Antibody substitutions against a DUF2716 domain-containing protein

A loop tryptophan marks this site on the target, a DUF2716 domain-containing protein from Ohtaekwangia, and both chains of the starting antibody Fv lie against it. All structures and binding effects described here are computed predictions, and none has been measured.

Target sequence: MKIWTALTESECNEVWEKLHQHFSFPRIHTDKPLHKFSIRHIWGDENYIHDLERKALDILISITAPGEKVLALDWEHTCYRVDLRHHKENPKAENIFHIPFIPDGDYYIYLTEDFENVWFGHPWEETITVIGEKLMAATFNNLPEAFKE

Starting Fv: VH: DVQLQESGPSLVKPSQTLSLTCSVTGDSKIIDVLSWIRKFPGNRLEYMGYVNYSGNANYNPSLKSRISITRDTSKNQYYLDLNSVTTEDTATYYCANANLDYWGQGTLVTVSA VL: DIVLTQSPATLSVTPGNSVSLSCRASQSVLTSVHWYQQKSHESPRLLIKAASNRLSGIPSRFSGSGSGTDFTLSINSVETEDFGMYFCQQFQRGLITFGGGTKLEIK

Predicted starting complex, target first:
Amino acid sequence: MKIWTALTESECNEVWEKLHQHFSFPRIHTDKPLHKFSIRHIWGDENYIHDLERKALDILISITAPGEKVLALDWEHTCYRVDLRHHKENPKAENIFHIPFIPDGDYYIYLTEDFENVWFGHPWEETITVIGEKLMAATFNNLPEAFKE
Amino acid sequence: DVQLQESGPSLVKPSQTLSLTCSVTGDSKIIDVLSWIRKFPGNRLEYMGYVNYSGNANYNPSLKSRISITRDTSKNQYYLDLNSVTTEDTATYYCANANLDYWGQGTLVTVSA
Amino acid sequence: DIVLTQSPATLSVTPGNSVSLSCRASQSVLTSVHWYQQKSHESPRLLIKAASNRLSGIPSRFSGSGSGTDFTLSINSVETEDFGMYFCQQFQRGLITFGGGTKLEIK
């Protein structure tokens, strides 16, 4: 059983085309509810970074059904389908994500297959935008310390 | 695909302003942020800063008093101005997209009396 | 501010031998270190993302490892086309920081 499955070139092109159509990537415009969180203040603070990474995983898991995979995207690089619940349950050392939750100079995006819930990292704005009613509710119910005012 | 190309003078005198242009051709909507990077004769790279699609810029603190990065949306051109240059600003100057996946070919600028 | 320190500054190697290049961050960057190659008369080229993720089209003799503050780029059985500069890079506060570089040259 693969936890992380790389998208084929064809799948990747289709996903990015749909993303552009739904959200006008990379500038993100949508009629869906959204909230944009600044992360300018987190760099060099491992407590903020570790808290954000752990809570992002839990938040994204909380909006999925058991066995549901999400899309994990890296602009112009390898993208994946991932079973985040199974990833968390696998305690192997260095539980390293192929796609980070925090934008470290690249656009990193997690989203549900129906394009209704999006976790969007914008490295140049230094923001994480959460899009979609379920994802927003989940985020505020388990708010990362970095997202607090 | 997108292509980036730097242009400007190859020789600038000390105390003058170094002014470079990055011209973007091809799929310019890939360019969300345009960055300037330079490589010194000792092969050290320095990230200088960027300008985003809204015209807002962010600069390396070591250059902040001397640098301006701007864009002209109608021309798909991006500009670097570096004021009060010295011989230590002699370098090859590059523009690059946000992810640093597409780089221009670079232009050597020599600062010499 | 995060400083990346690369060592050695110059590495002389006979083709066929293996080498390791070091990058140390002044504070933890988790796995957010990227490796670039710049050959003579070329623009920099991204090799490795996020410490260990080799990009498509990069030869398998290149590999990366590390997390936190200590990162390594390894080249198994160096080939003549590998000579040039190698840079590590990280992202900080909307700006990219490069290491000082390691020059890989023929012995």
């Amino acid at each position: 059983m693969k936890i992380w499955t790389a998208l084929t070139e064809s799948e990747c092109n289709e996903v990015w085309e749909k993303l552009h159509q739904h959200f006008s990537f990379p500038r993100i415009h949508t009629d869906k509810p959204l909230h944009k969180f600044s992360i300018r203040h987190i760099w060099g603070d491992e407590n903020y970074i570790h808290d954000l990474e752990r809570k992002a995983l839990d938040i994204l898991i909380s909006i999925t059904a058991p066995g549901e995979k999400v899309l994990a995207l890296d602009w112009e690089h390898t993208c994946y389908r991932v079973d985040l619940r199974h990833h968390k349950e696998n305690p192997k050392a260095e539980n390293i994500f192929h796609i980070p939750f925090i934008p470290d100079g690249d656009y990193y995006i997690y989203l549900t297959e129906d394009f209704e819930n999006v976790w969007f990292g914008h490295p140049w704005e230094e923001t994480i935008t959460v899009i979609g009613e379920k994802l927003m509710a989940a985020t505020f119910n388990n708010l990362p310390e970095a997202f607090k005012e | 695909d997108v292509q980036l190309q730097e242009s400007g003078p190859s020789l600038v005198k000390p105390s003058q302003t170094l002014s470079l242009t990055c011209s973007v051709t091809g799929d310019s909507k890939i360019i969300d942020v345009l960055s300037w990077i330079r490589k010194f004769p000792g092969n050290r790279l320095e990230y200088m800063g960027y300008v985003n699609y809204s015209g807002n810029a962010n600069y390396n603190p070591s250059l902040k008093s001397r640098i301006s990065i701007t864009r002209d949306t109608s021309k798909n051109q991006y500009y670097l101005d570096l004021n009060s240059v010295t011989t230590e600003d002699t370098a090859t100057y590059y523009c690059a997209n946000a992810n640093l996946d597409y780089w221009g070919q670079g232009t050597l600028v020599t600062v010499s009396a | 501010d995060i400083v990346l320190t690369q060592s050695p500054a110059t590495l002389s190697v006979t083709p066929g031998n293996s080498v390791s290049l070091s990058c140390r961050a002044s504070q933890s960057v988790l796995t957010s270190v990227h490796w670039y190659q710049q050959k003579s008369h070329e623009s920099p080229r991204l090799l490795i993302k996020a410490a260990s993720n080799r990009l498509s089209g990069i030869p398998s003799r290149f590999s990366g490892s590390g997390s936190g503050t200590d990162f390594t780029l390894s080249i198994n059985s160096v080939e003549t086309e590998d000579f040039g500069m190698y840079f590590c890079q990280q992202f900080q506060r909307g700006l990219i920081t490069f290491g000082g570089g390691t020059k890989l040259e023929i012995k």

The prefixes H: and L: mark the antibody's heavy and light chains, each numbered sequentially rather than by an antibody scheme. Unprefixed residues, such as that tryptophan, Trp124, belong to the target. Each candidate is built on and compared with the baseline, the best design so far.

What would you expect H:Tyr50 to Ala with L:Gln27 to His to do to binding, if anything? Weaken it, the prediction says. In the baseline, H:Tyr50 of CDR-H2 rests against Trp124 and hydrogen bonds to its backbone, while L:Gln27 of CDR-L1 has no steady partner. Alanine lacks both ring and hydroxyl, making it the likelier cause, but the candidate cannot be placed reliably on the target. Neither substitution is kept.

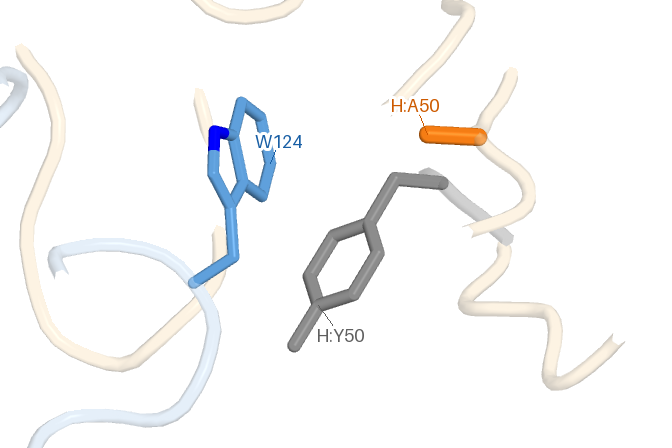
H:Tyr50 to Ala beside Trp124, with the old side chain gray, the new one orange and the target blue. Throughout, dashed lines are the polar contacts of just the one model drawn; only those that persist from model to model count as bonds in the text.

Is predicted binding gained or reduced with H:Ile30 to Leu and H:Asn99 to Tyr? Reduced, so the baseline stands. H:Ile30 of CDR-H1 originally touches Trp75, and H:Asn99 of CDR-H3 touches Tyr107. Tyrosine may be too bulky for the asparagine's place, though the new structure is uncertain and either substitution could be responsible.

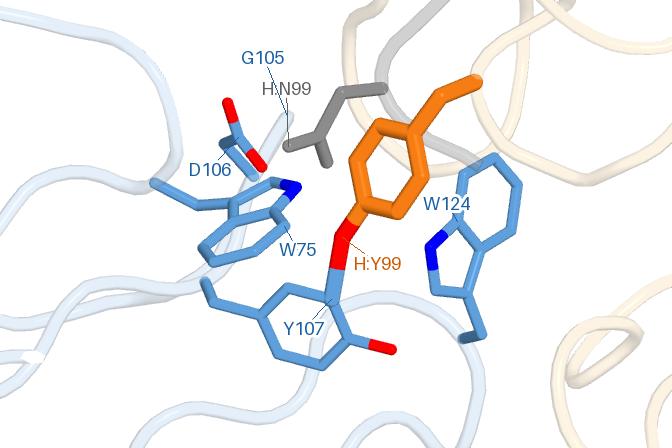
H:Asn99 to Tyr among Trp75, Asp106, Tyr107 and Trp124.

Do H:Val33 to Tyr, H:Asn99 to Tyr, L:Gln27 to Ala and L:Phe91 to Val make a better, worse or equivalent binder? A worse one by prediction, and all are dropped. H:Val33 of CDR-H1 and L:Phe91 of CDR-L3 both meet Trp124 in the baseline, the phenylalanine also covering Gly105 and Pro123. Enlarging one and shrinking the other could spoil that fit, but no dependable structure emerges to show it.

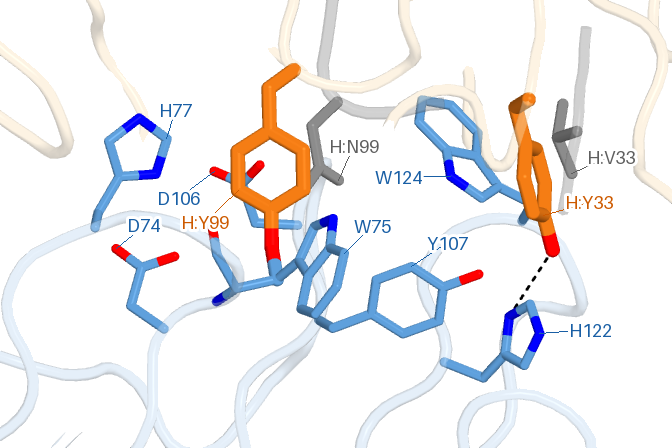
H:Asn99 to Tyr and H:Val33 to Tyr near Trp75, Asp106, Tyr107 and Trp124.

How would you expect H:Asp32 to Arg to affect binding? It is predicted to weaken it, so aspartate stays. This CDR-H1 residue touches Pro26 and hydrogen bonds to Tyr107 and His122. A long, positive side chain probably cannot reproduce the bonds of a short carboxylate, although where the arginine would settle is unclear.

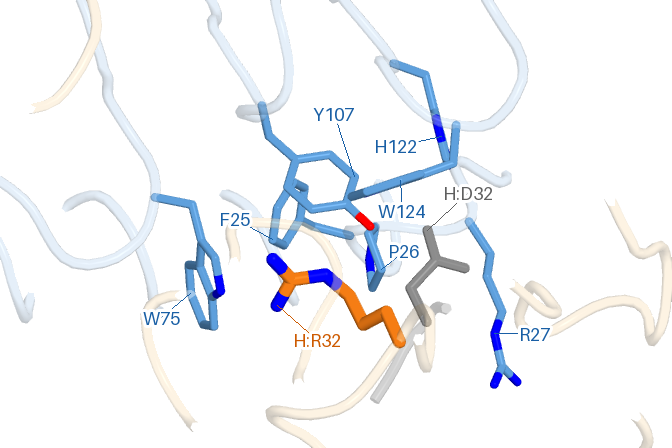
H:Asp32 to Arg, laid onto the baseline's pose, near Pro26, Arg27, Tyr107 and His122.

Is binding gained or reduced with L:Leu30 to Phe and L:Phe91 to Leu? Reduced in the model, and the pair is discarded. L:Leu30 of CDR-L1 starts against Ile49 in a target helix, and L:Phe91 against Gly105, Pro123 and Trp124. Both positions remain hydrophobic, which suggests that size or shape matters, but the new contacts cannot be established.

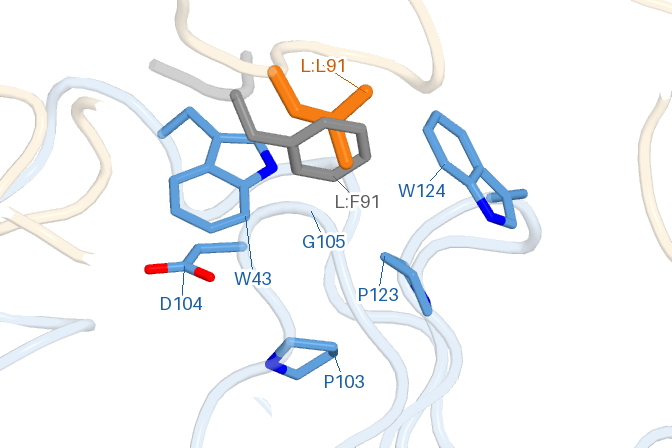
L:Phe91 to Leu among Trp43, Asp104, Gly105, Pro123 and Trp124.

Evaluate H:Val33 to Lys with H:Tyr102 to Phe: better binder, worse binder or equivalent? Worse, as computed, so the baseline holds. Lysine brings a charge to a position that lies against Trp124, while phenylalanine lacks the hydroxyl that H:Tyr102 of CDR-H3 presumably uses in its hydrogen bond to Glu76. Either could be costly, and the modelled complex is too uncertain to choose between them.

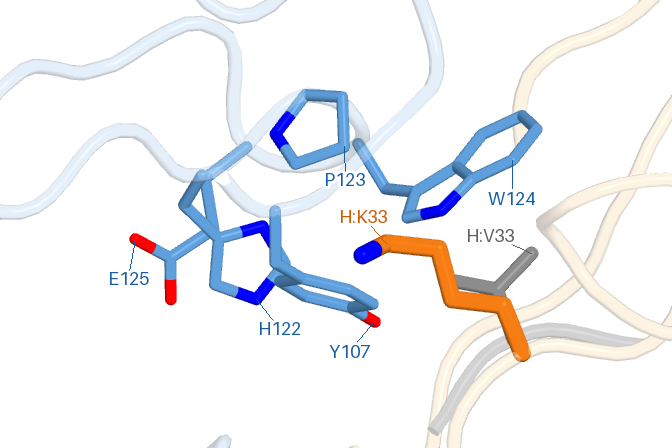
H:Val33 to Lys, laid onto the baseline's pose, near Tyr107, His122 and Trp124.

What should L:Gly94 to Ala with L:Ile96 to Thr do to binding? The expected effect is a weakening, and neither is retained. In CDR-L3, the backbone of L:Gly94 hydrogen bonds to Glu126 and L:Ile96 touches Trp124. Alanine might restrict the loop's shape, and threonine offers less hydrophobic surface. Both ideas remain inferences, since the candidate finds no convincing position.

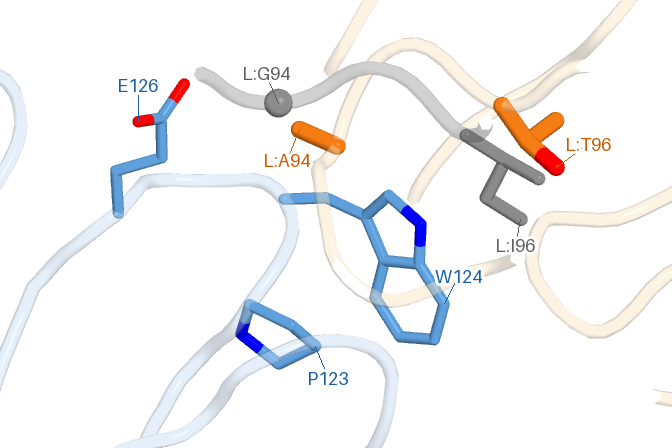
L:Gly94 to Ala and L:Ile96 to Thr beside Pro123, Trp124 and Glu126.

Is binding gained or reduced with H:Tyr50 to Asp, L:Lys49 to Asn, L:Phe91 to Met and L:Arg93 to Lys? Predicted binding is reduced, and the starting design remains the baseline. The framework residue L:Lys49 forms salt bridges with Asp74 and Asp106, which neutral asparagine cannot do. The candidate also gives up aromatic rings beside Trp124 and alters a CDR-L3 contact with Trp43. With so many changes and no trustworthy structure, the cause stays open.

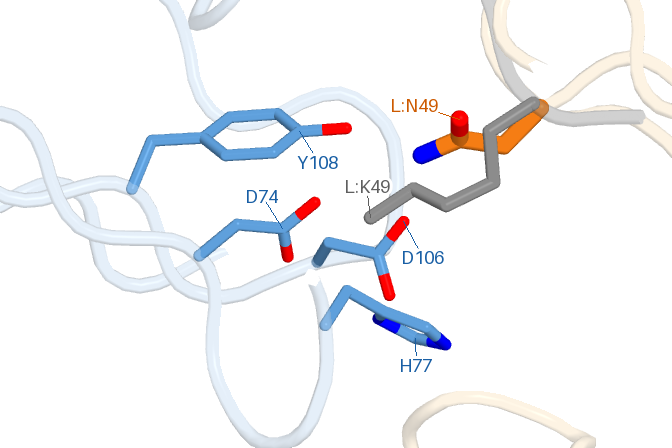
L:Lys49 to Asn, laid onto the baseline's pose, with Asp74, His77, Asp106 and Tyr108.

Do H:Tyr53 to Glu and H:Ala98 to Gly give a better, worse or equivalent binder? A better one by prediction, and it becomes the baseline. Locally, contact is lost: the CDR-H2 glutamate gives up the tyrosine's hold on Arg27, and the CDR-H3 glycine only grazes Trp124. The antibody shifts, however. H:Asp32 trades Pro26 and His122 for contact with Trp75 and a hydrogen bond to Trp124, H:Asn99 meets Asp106, and H:Asp101 no longer sits near the like charge of Glu76. This resettling may explain the gain, though neither substitution can be credited alone.

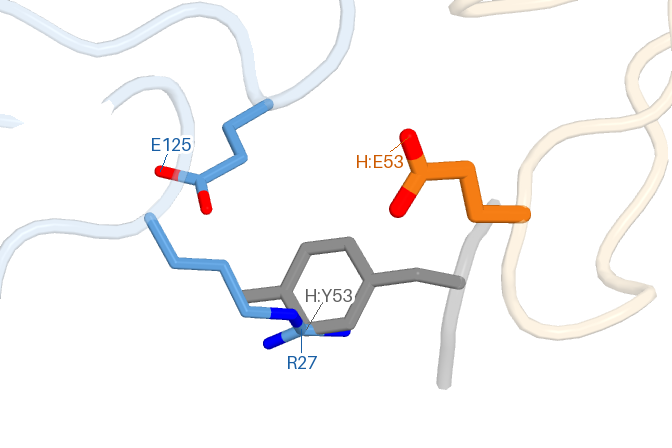
H:Tyr53 to Glu with Arg27 and Glu125.

What would you expect L:Leu30 to Gly to do to binding? It is predicted to strengthen it greatly, and is carried forward. In the current baseline, leucine presses against Ile49, His50 and Glu53, whereas glycine just brushes Ile49. Elsewhere L:Lys49 gains a hydrogen bond to His77 and H:Asn99 loses touch with Asp106. Perhaps leucine crowds the helix, or glycine lets CDR-L1 adopt a more suitable shape. Either reading fits the earlier setback involving phenylalanine here.

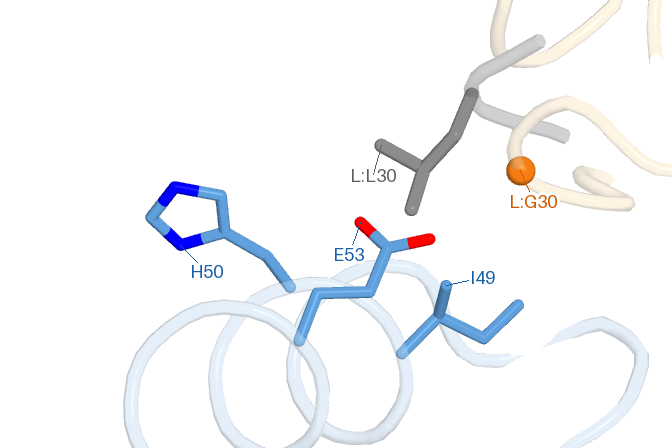
L:Leu30 to Gly facing Ile49, His50 and Glu53.

Is binding gained or reduced with L:Phe91 to Tyr? Greatly reduced in the model, so phenylalanine stays. Its ring lies among Asp104, Gly105, Pro123, Trp124 and Glu126, but tyrosine keeps only Asp104 and Gly105. The antibody moves, and H:Asp32 swings back to Pro26 and His122, losing its packing against Trp75 and Tyr107. The only chemical difference is a hydroxyl, which suggests a snug pocket with no room for a polar tip.

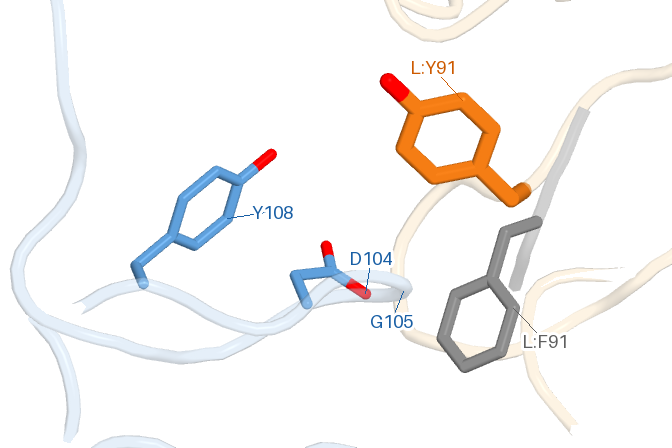
L:Phe91 to Tyr, with the old binder laid onto the new pose, beside Asp104, Gly105 and Tyr108.

Evaluate L:Ser28 to Leu with L:Ser32 to Thr: better binder, worse binder or equivalent? Far worse, as computed, and both CDR-L1 serines are retained. Leucine still touches Glu46, but the backbone hydrogen bond from position L:28 to Gly44 disappears. Threonine loses the contact L:Ser32 has with Trp43 and its hydrogen bond to Asp104, while L:His34 loses its bond to the Asp104 backbone. Extra bulk at one or both positions probably disturbs this close polar fit.

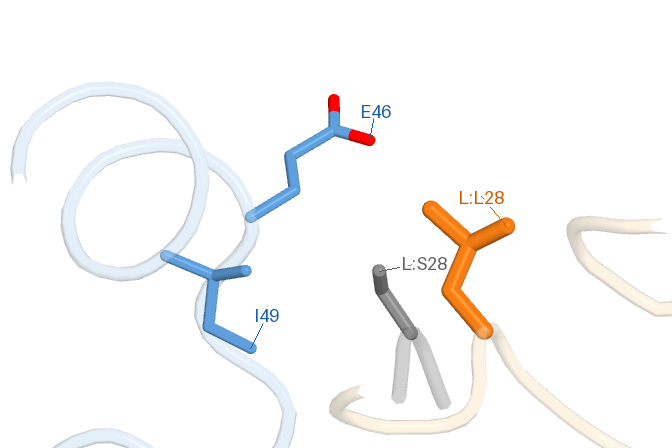
L:Ser28 to Leu beside Glu46 and Ile49.

How would you expect H:Tyr50 to Arg, H:Ser54 to Arg, L:Leu55 to Val and L:Ser56 to Lys to affect binding? They are predicted to strengthen it, and all enter the baseline. H:Arg50 keeps the contact with Trp124, plausibly because a flat, positive guanidinium group suits an aromatic face. In CDR-L2, L:Val55 still meets His77 and L:Lys56 remains at the fringe of Thr78. H:Arg54 of CDR-H2 now lies against Arg27, bringing like charges together. The L:Arg93 backbone gains a hydrogen bond to Arg40, while L:Lys49 loses its bond to His77. These mixed changes do not clearly explain the improvement.

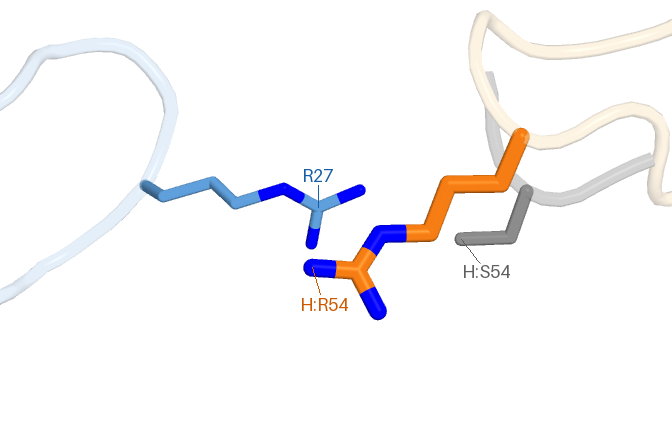
H:Ser54 to Arg beside Arg27.

Is predicted binding gained or reduced with H:Arg54 to Ala and L:Gln27 to Leu? Gained, and both are kept. Alanine has no steady target contact, ending the close approach to Arg27, while leucine touches Gly44 just as glutamine does in the baseline. Relief of charge repulsion is a reasonable explanation, although the leucine may contribute too.

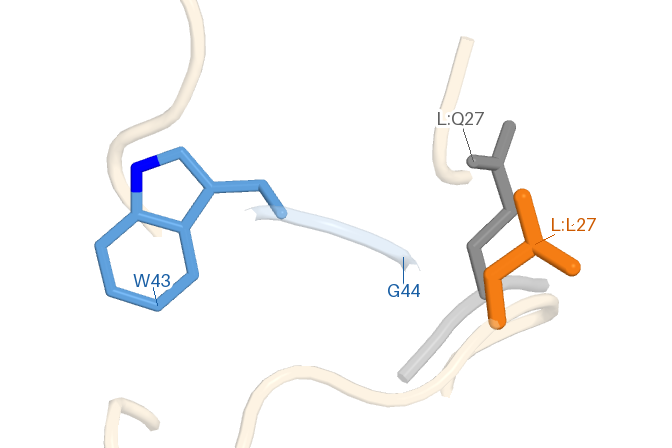
L:Gln27 to Leu beside Trp43 and Gly44.

This last candidate is the best overall and is predicted to bind far better than the start. It differs from the starting Fv in carrying H:Arg50, H:Glu53, H:Ala54, H:Gly98, L:Leu27, L:Gly30, L:Val55 and L:Lys56.

Final Fv: VH: DVQLQESGPSLVKPSQTLSLTCSVTGDSKIIDVLSWIRKFPGNRLEYMGRVNEAGNANYNPSLKSRISITRDTSKNQYYLDLNSVTTEDTATYYCANGNLDYWGQGTLVTVSA VL: DIVLTQSPATLSVTPGNSVSLSCRASLSVGTSVHWYQQKSHESPRLLIKAASNRVKGIPSRFSGSGSGTDFTLSINSVETEDFGMYFCQQFQRGLITFGGGTKLEIK

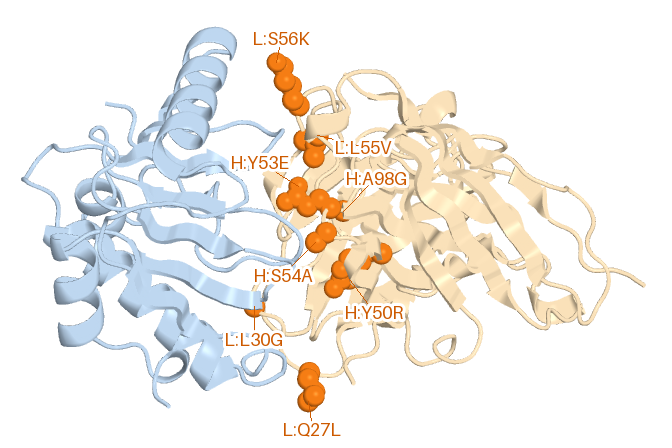
The final complex, with the target pale blue, the binder pale orange and the side chains that differ from the start as orange spheres.

The predictions favor a binder that fits closely around Trp124, with phenylalanine at L:91, a compact hydrophobic residue such as valine at H:33, and a side chain at H:50 that can lie against the ring, as arginine or tyrosine does. They also favor a surrounding polar network. H:Asp32 hydrogen bonds to Tyr107 and Trp124, positive L:Lys49 pairs with Asp74 and Asp106, L:Ser32 and L:His34 hold Asp104, and the backbones of L:Ser28 and L:Gly94 reach Gly44 and Glu126 respectively. Glycine is strongly preferred to leucine at L:30, opposite the Ile49 helix.

The clearest things to avoid, each tested alone, are tyrosine at L:91 and arginine at H:32. Less directly, the predictions argue against enlarging the serines at L:28 and L:32, placing tyrosine at H:99, putting a large or charged residue at H:33, and leaving a positive charge at H:54 beside Arg27.